Q: A glutamine on a target helix sits at the heart of this site, hydrogen-bonded to the backbone of an antibody's heavy-chain loops. The target is an acetyltransferase from the Rhizobium/Agrobacterium group, or possibly one domain of it: MFQAFDSRGGQPLGPEEFSMVQSLIRDYCRERMVDPSGGEAKEAARELLTWFQIGVTDQHRLRELLNSRN

The starting binder is this Fv: VH: QVQLVQSGAEVKKPGSSVKVSCKASGYTFTMYFYHWVRQAPGQGLEWMGEISPYDGLTDYNQRFKGRVTITADESTSTAYMELSSLRSEDTAVYYCARFQLLGGVSFDIWGQGTLVTVSS VL: DIVMTQTPLSLSVTPGQPASISCRSSQSLLSSDGLAGLHWYLQKPGQSPQLLIYEVSKRFSGVPDRFSGSGSGTDFTLKISRVEAEDVGVYYCMQMYLFPFTFGQGTKLEIK

Structure prediction before any mutation:
């Protein structure tokens, strides 16, 4: 069921965190007309998960970071 | 136990609307997106649209523009698809399916389907 | 819209023999990381579709290893090394590369 883990010992992301990350990536893909199953989407997901792992968990802040990665 | 259960079959008149429900159980509702796919009798599969229940954002196949509304209710773990201005060609089985971007597995669970018959 | 074209549309196979189904997209499904959003579903008679293969070649949990997927770009293939009676139904490829997501026409597999 889970493919992502937090930085503190390989525990899966909680449901709300997972849902937020997934929605942020999907919105990124929609706005940029990016294939949601493609490499850019997966790279963006990896970046968001990295930010989560270092403590950035606010949705607004994550959206700003995601939109600036270009 | 992990399942999507849809509302029962419906018979509708042309010009009316139908709203089909898709209740999720056995997992956390907001961790998936919900998609709707229909199949006319003896025909193939046609994607209608999707919803992200976390924020309510939707995308629709433009072939249904203006007639399809997809919603979700987190408190009941239920997704809905409403099709308005029904025509005889809307007679089909309507399926919901779940999607998870991060999991990489697409439409691993489907609802049982809801037959909507449009006839005068 | 990306058009997905399946061939053949109907296939009649002697049990134990191989089967092969082709799916061609009207444009490349290859993403920047080399992965393709191409999936295969089986709809058995009277049932909902079920996932067989995702991302071209990955077997979904519980799918027998006689099923395999391959391909890239615009050309994709589903193979069944030895057809069994339980394999009857309609096989669909689907692209999840660009909205709107689209399916092939379906390939009906029957036992003769």
């Amino acid at each position: 069921m889970f493919q992502a883990f937090d930085s503190r010992g390989g525990q899966p992301l909680g449901p709300e965190e997972f849902s937020m990350v997934q929605s942020l990536i999907r919105d990124y893909c929609r706005e940029r007309m990016v294939d949601p199953s493609g490499g850019e989407a997966k790279e963006a997901a990896r970046e968001l998960l990295t930010w989560f792992q270092i403590g950035v968990t606010d949705q607004h802040r994550l959206r700003e970071l995601l939109n600036s990665r270009n | 136990q992990v399942q999507l259960v849809q509302s029962g079959a419906e018979v509708k008149k042309p010009g009316s609307s139908v709203k089909v429900s898709c209740k999720a159980s056995g997992y956390t509702f907001t961790m998936y997106f919900y998609h709707w796919v229909r199949q006319a009798p003896g025909q193939g599969l046609e994607w209608m649209g999707e919803i992200s229940p976390y924020d309510g954002l939707t995308d629709y196949n433009q072939r249904f523009k203006g007639r399809v509304t997809i919603t979700a209710d987190e408190s009941t773990s239920t997704a809905y698809m409403e099709l308005s201005s029904l025509r005889s060609e809307d007679t089909a089985v309507y399926y919901c399916a779940r999607f998870q971007l991060l999991g990489g597995v697409s439409f691993d669970i489907w609802g049982q389907g809801t037959l909507v018959t449009v006839s005068s | 819209d990306i058009v997905m074209t399946q061939t053949p549309l109907s296939l009649s196979v002697t049990p134990g023999q191989p089967a092969s189904i082709s799916c061609r997209s009207s444009q490349s499904l290859l993403s920047s990381d080399g992965l393709a959003g191409l999936h295969w579903y089986l709809q058995k008679p009277g049932q909902s579709p079920q996932l067989l293969i995702y991302e071209v070649s990955k077997r979904f949990s519980g799918v027998p290893d006689r099923f395999s997927g391959s391909g890239s770009g615009t050309d994709f293939t589903l193979k069944i090394s030895r057809v069994e009676a339980e394999d009857v139904g309609v096989y669909y490829c689907m692209q999840m590369y660009l909205f709107p997501f689209t399916f092939g026409q379906g390939t009906k597999l029957e036992i003769k």

How should I read the trials?

A: Every structure and binding effect here comes from computation, not measurement. Numbering is sequential along each chain. Binder residues are marked heavy or light, and the rest, like that glutamine, Q22, are the target's. Each trial modifies the current lead and is compared with it.

Q: What does heavy F33T do to the starting design?

A: It scores below the start. The phenylalanine in CDR-H1 rests against Q22 and R26. Threonine may be too small to replace it, but the variant cannot be placed reliably on the target.

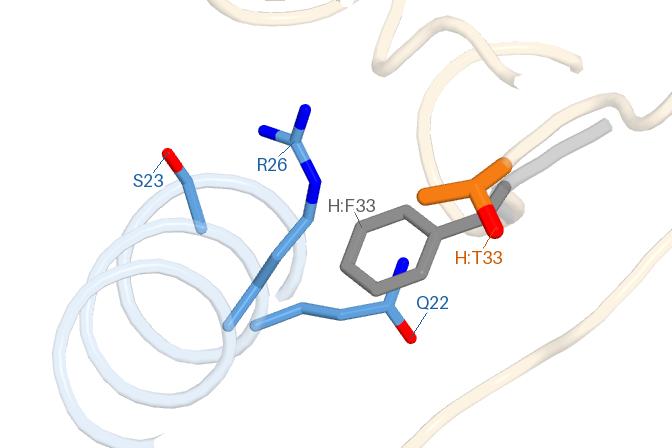
Heavy F33T is shown with Q22, S23 and R26, with the old side chain gray, the new one orange and target residues blue. Only one of the repeated predictions is pictured each time, with dashes for its possible hydrogen bonds; the text follows the consensus of the predictions, so the two can differ.

Q: And its neighbor, heavy Y32L?

A: That comes out behind in the prediction too, so the start remains the current lead. The tyrosine only grazes Q22, and the variant's placement is uncertain, leaving the loss unexplained.

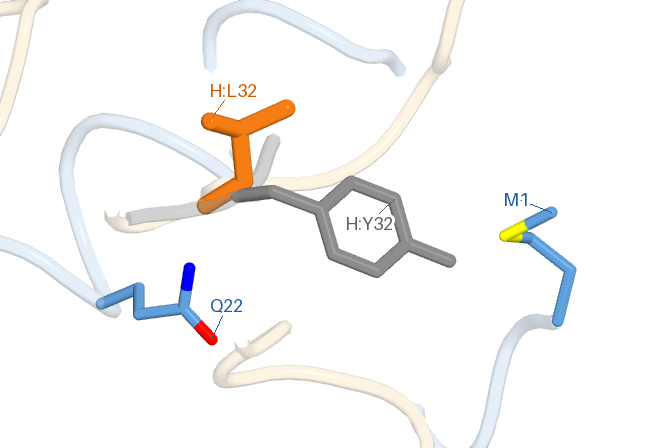
Heavy Y32L is laid onto the earlier design's pose, beside M1 and Q22.

Q: What about light L35N?

A: It is superior by the score and becomes the current lead. The CDR-L1 leucine lies against K42, whereas asparagine just brushes D35, S37 and K42. K42 switches its salt bridge from light E55 to light D33, which also meets G38, and heavy Y54 reaches E16. A small polar residue probably suits these charged surroundings better.

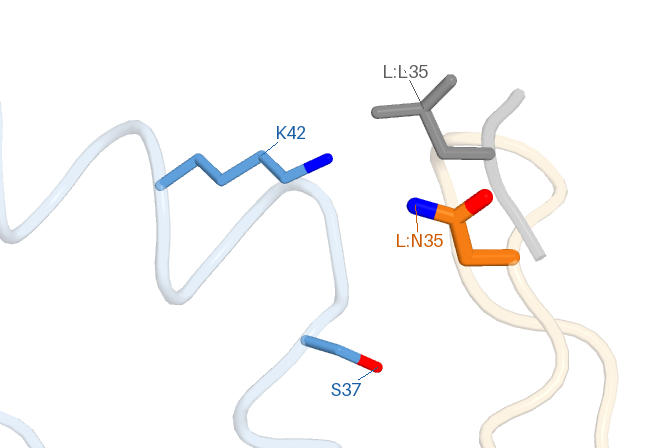
Light L35N appears with S37 and K42.

Q: How does heavy Q100A fare?

A: It falls far behind in the prediction. The CDR-H3 glutamine leans on F18, and with alanine no dependable binding arrangement emerges. The longer side chain may both cover F18 and support the loop that holds Q22.

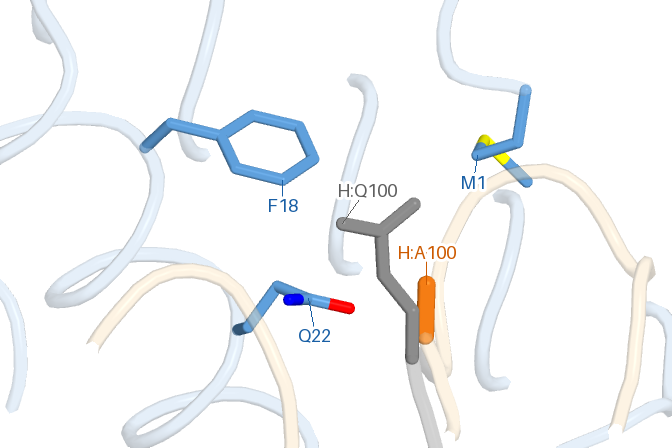
Heavy Q100A is drawn with M1, F18 and Q22.

Q: What happens with heavy L57K?

A: It scores above the current lead and is kept. The CDR-H2 leucine has a backbone hydrogen bond to R26, while lysine lies along D27 and forms a salt bridge with it. Heavy F99 also meets P36, and light E55 regains K42. Pairing with D27 plausibly outweighs bringing a positive charge near R30 and R63.

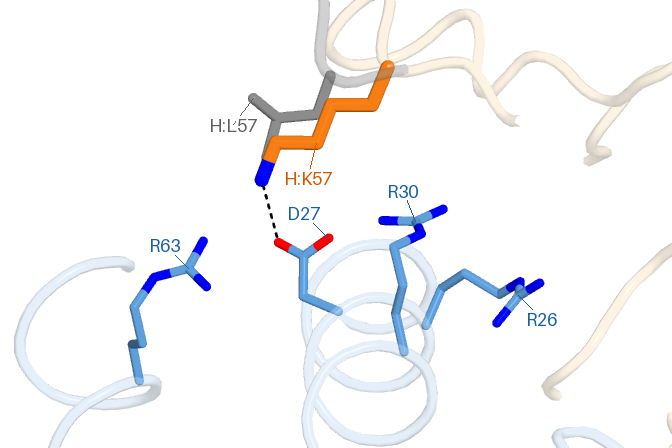
Heavy L57K is shown among R26, D27, R30 and R63.

Q: And heavy M31T?

A: It scores about level and is not carried forward. Both residues contact P15 and F18 and hydrogen-bond to Q22 through the backbone, which suggests that methionine's length is dispensable.

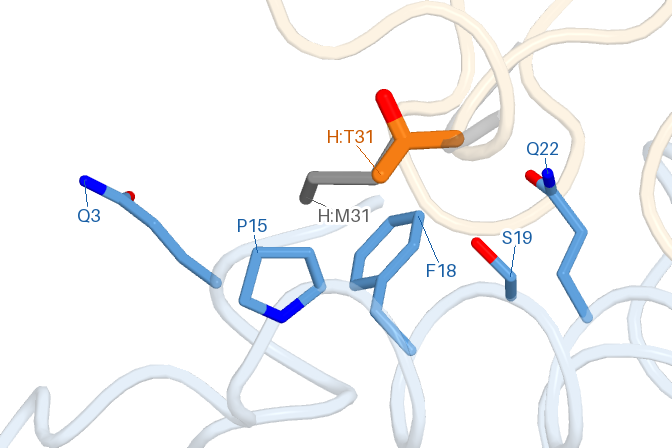
Heavy M31T appears with Q3, P15, F18, S19 and Q22.

Q: What of heavy S52D together with light Y97K?

A: The pair comes out ahead in the prediction, and both are kept. Aspartate preserves serine's hydrogen bond to S23 and adds contact with R26, whose charge it complements. In CDR-L3, tyrosine sits against D35, but lysine only skims D35 and P36. Elsewhere, heavy L102 gains I25, while heavy F99 loses P36 and light E55 its salt bridge. This trial cannot credit either substitution alone.

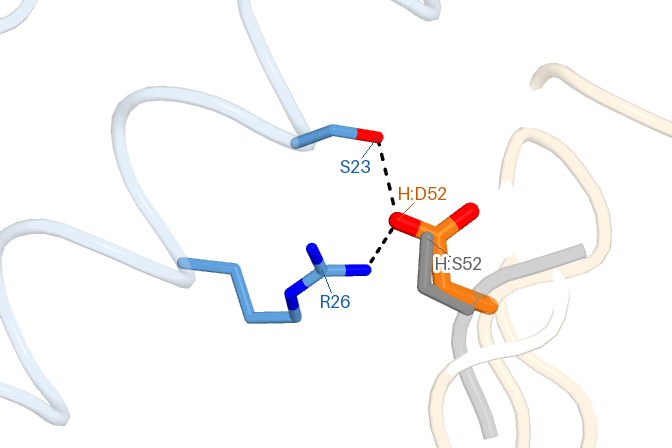
Heavy S52D is drawn with S23 and R26.

Q: How does heavy F33N compare?

A: It is far inferior by the score. Asparagine hardly reaches Q22 and R26, which the ring covers. New hydrogen bonds elsewhere, to S23 and G39, apparently cannot make up for that broad contact.

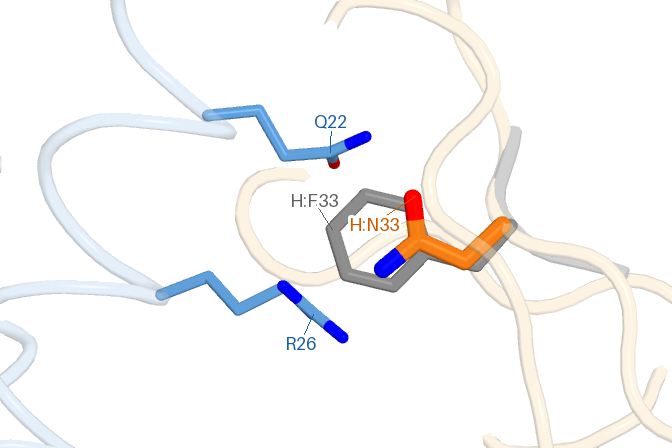
Heavy F33N is shown beside Q22 and R26.

Q: Suppose heavy Y54M is combined with light N35Y?

A: That design scores far below the current lead. At heavy 54, tyrosine touches S19 and M20, but methionine retains only S19. At light 35, faint contacts give way to a tyrosine lying against D35, S37 and G38 and hydrogen-bonding to S37, while light D33 loses G38. Either substitution, or both, could be responsible.

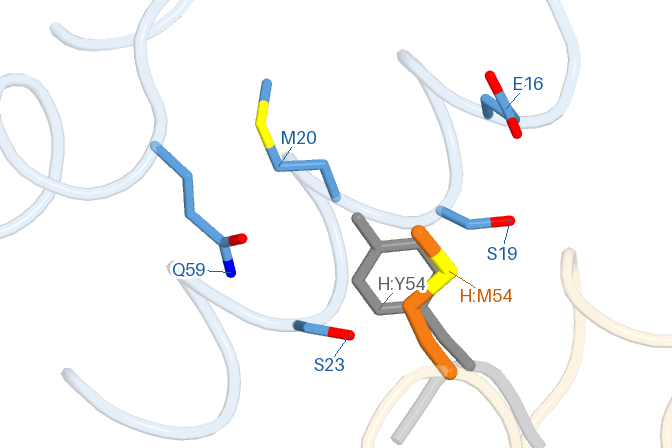
Heavy Y54M appears with E16, S19, M20, S23 and Q59.

Q: What does light K97A do?

A: It comes out ahead in the prediction and becomes the current lead. Alanine settles against D35, which lysine scarcely contacts. Light G37 recovers a backbone hydrogen bond to D35, light S32 bonds to the backbone of E40, and light E55 meets S37, though heavy T28 loses P15. The small side chain may let the light chain sit closer to this target loop.

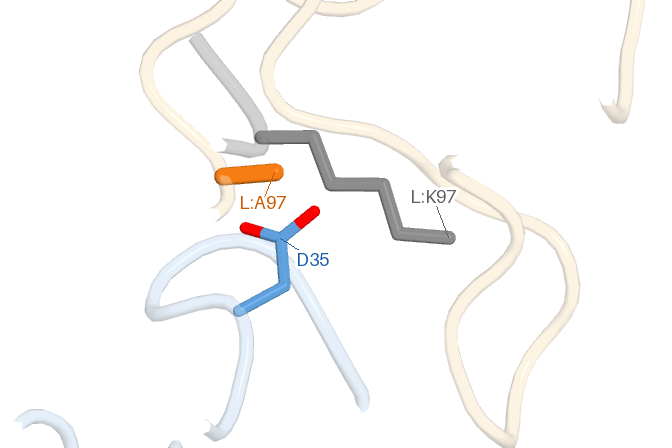
Light K97A is drawn next to D35.

Q: And heavy Y54N?

A: By the score it is far inferior. In the current lead, tyrosine spans E16, S19 and M20 and hydrogen-bonds to E16. Asparagine keeps only S19, probably for lack of reach, and the salt bridge from light D33 to K42 also disappears.

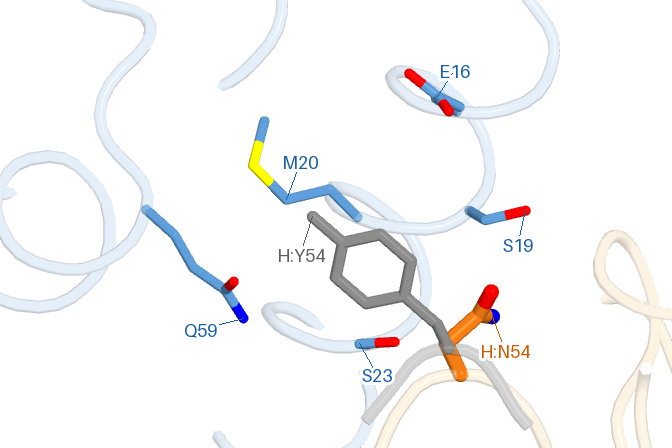
Heavy Y54N is shown with E16, S19, M20, S23 and Q59.

Q: What follows from heavy D52N?

A: It scores below the current lead. The hydrogen bond to S23 survives, but this position loses R26, and light-chain hydrogen bonds to D35 and S37 go too. Since the two side chains are similar in shape, negative charge near R26 seems useful.

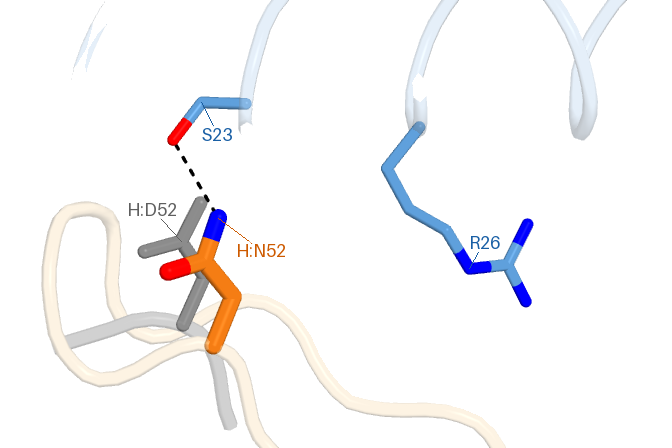
Heavy D52N appears beside S23 and R26.

Q: How about heavy Y54K?

A: The prediction puts it behind the current lead. Lysine still contacts S19 and M20 and replaces the hydrogen bond to E16 with a salt bridge. That reach may explain why it loses less than asparagine, although a flexible chain seems an imperfect substitute for the ring.

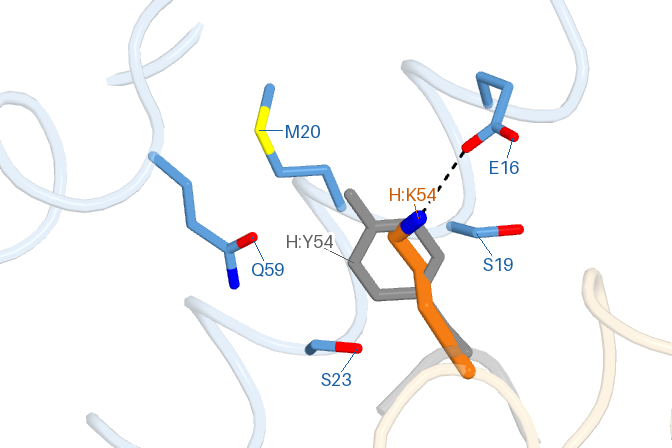
Heavy Y54K is drawn with E16, S19, M20, S23 and Q59.

Q: Where does heavy F33L land?

A: It scores far below the current lead. Leucine contacts P36 instead of Q22 and R26, the binder shifts on the target, and heavy D52 loses its hydrogen bond to S23. Hydrophobicity alone appears insufficient here.

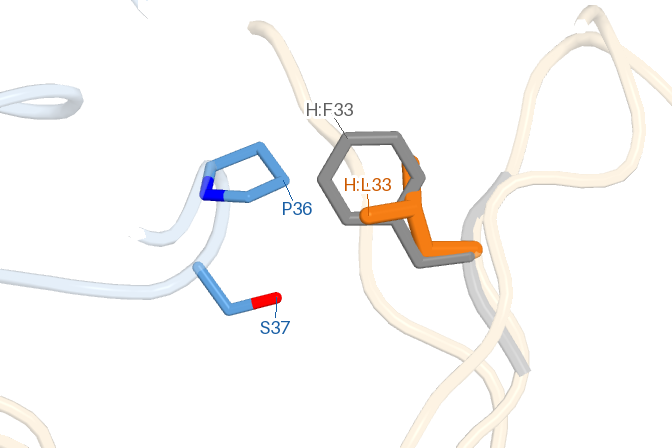
Heavy F33L is shown with P36 and S37, with the old binder laid onto the new pose.

Q: What is the effect of heavy G104F?

A: It comes out far behind in the prediction. The CDR-H3 glycine has no consistent target contact, while phenylalanine meets K42, A45, R46 and L49. However, the binder moves, losing hydrogen bonds from heavy Y54 to E16 and from light D33 to G39. The added bulk probably gains its contacts at the expense of the existing fit.

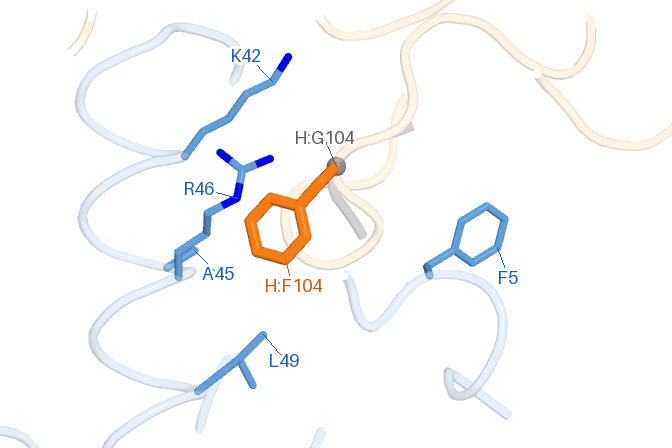
Heavy G104F appears with F5, K42, A45, R46 and L49, with the old binder laid onto the new pose.

Q: And light L29N?

A: It is inferior by the score. Leucine's marginal contact with D35 vanishes, light S32 loses its bond to E40, and light D33 its salt bridge to K42. The leucine may help shape CDR-L1 so that its neighbors can reach the target.

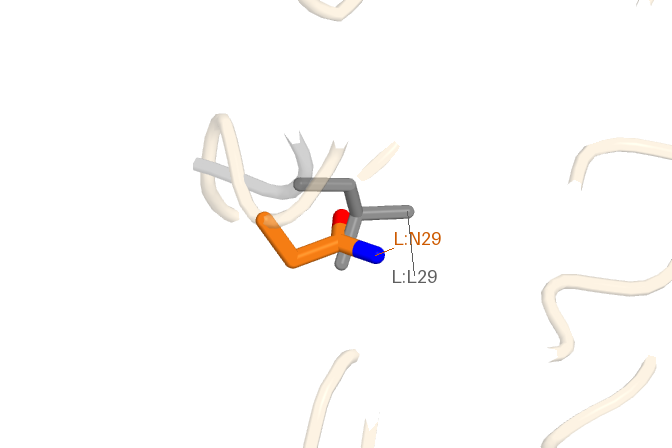
Light L29N is shown with no target residue near enough to draw.

Q: Which design is best overall?

A: The one carrying heavy S52D and L57K with light L35N and Y97A, relative to the start. It scores far above the start, with moderate confidence in its predicted interface.

Its sequence is: VH: QVQLVQSGAEVKKPGSSVKVSCKASGYTFTMYFYHWVRQAPGQGLEWMGEIDPYDGKTDYNQRFKGRVTITADESTSTAYMELSSLRSEDTAVYYCARFQLLGGVSFDIWGQGTLVTVSS VL: DIVMTQTPLSLSVTPGQPASISCRSSQSLLSSDGNAGLHWYLQKPGQSPQLLIYEVSKRFSGVPDRFSGSGSGTDFTLKISRVEAEDVGVYYCMQMALFPFTFGQGTKLEIK

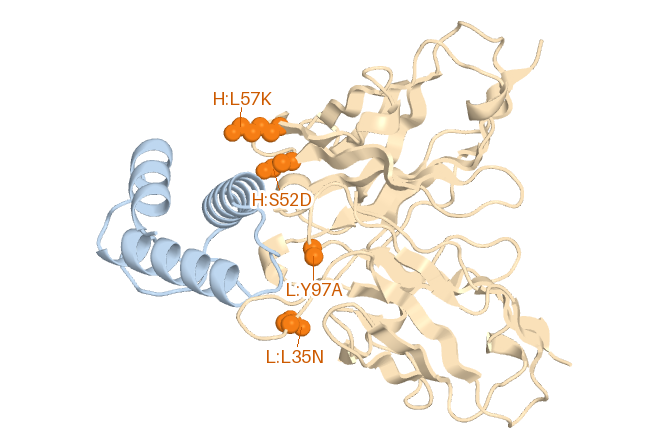
The whole final complex has the target in pale blue, the binder in pale orange and the side chains that differ from the start as orange spheres.

Q: What does this target want from a binder?

A: The predictions favor a heavy chain fitted closely to the helix around Q22. Heavy M31, L101 and L102 hold that glutamine through backbone hydrogen bonds, and heavy Q100 lies against F18. Aromatic rings are preferred at heavy F33, over Q22 and R26, and heavy Y54, across E16, S19 and M20, whereas heavy 31 tolerates threonine. Farther along the helix, the predictions favor complementary charges: heavy D52 by R26 and heavy K57 by D27, alongside heavy E50 and D59 pairing with R30.

For the target stretch from D35 to K42, they favor compact residues, asparagine at light 35 and alanine at light 97, with light D33 pairing with K42. They disfavor replacing either aromatic ring, trimming heavy Q100, neutralizing heavy D52 or adding bulk at heavy G104. They also favor keeping heavy Y32 and light L29, even though both make little direct contact with the target.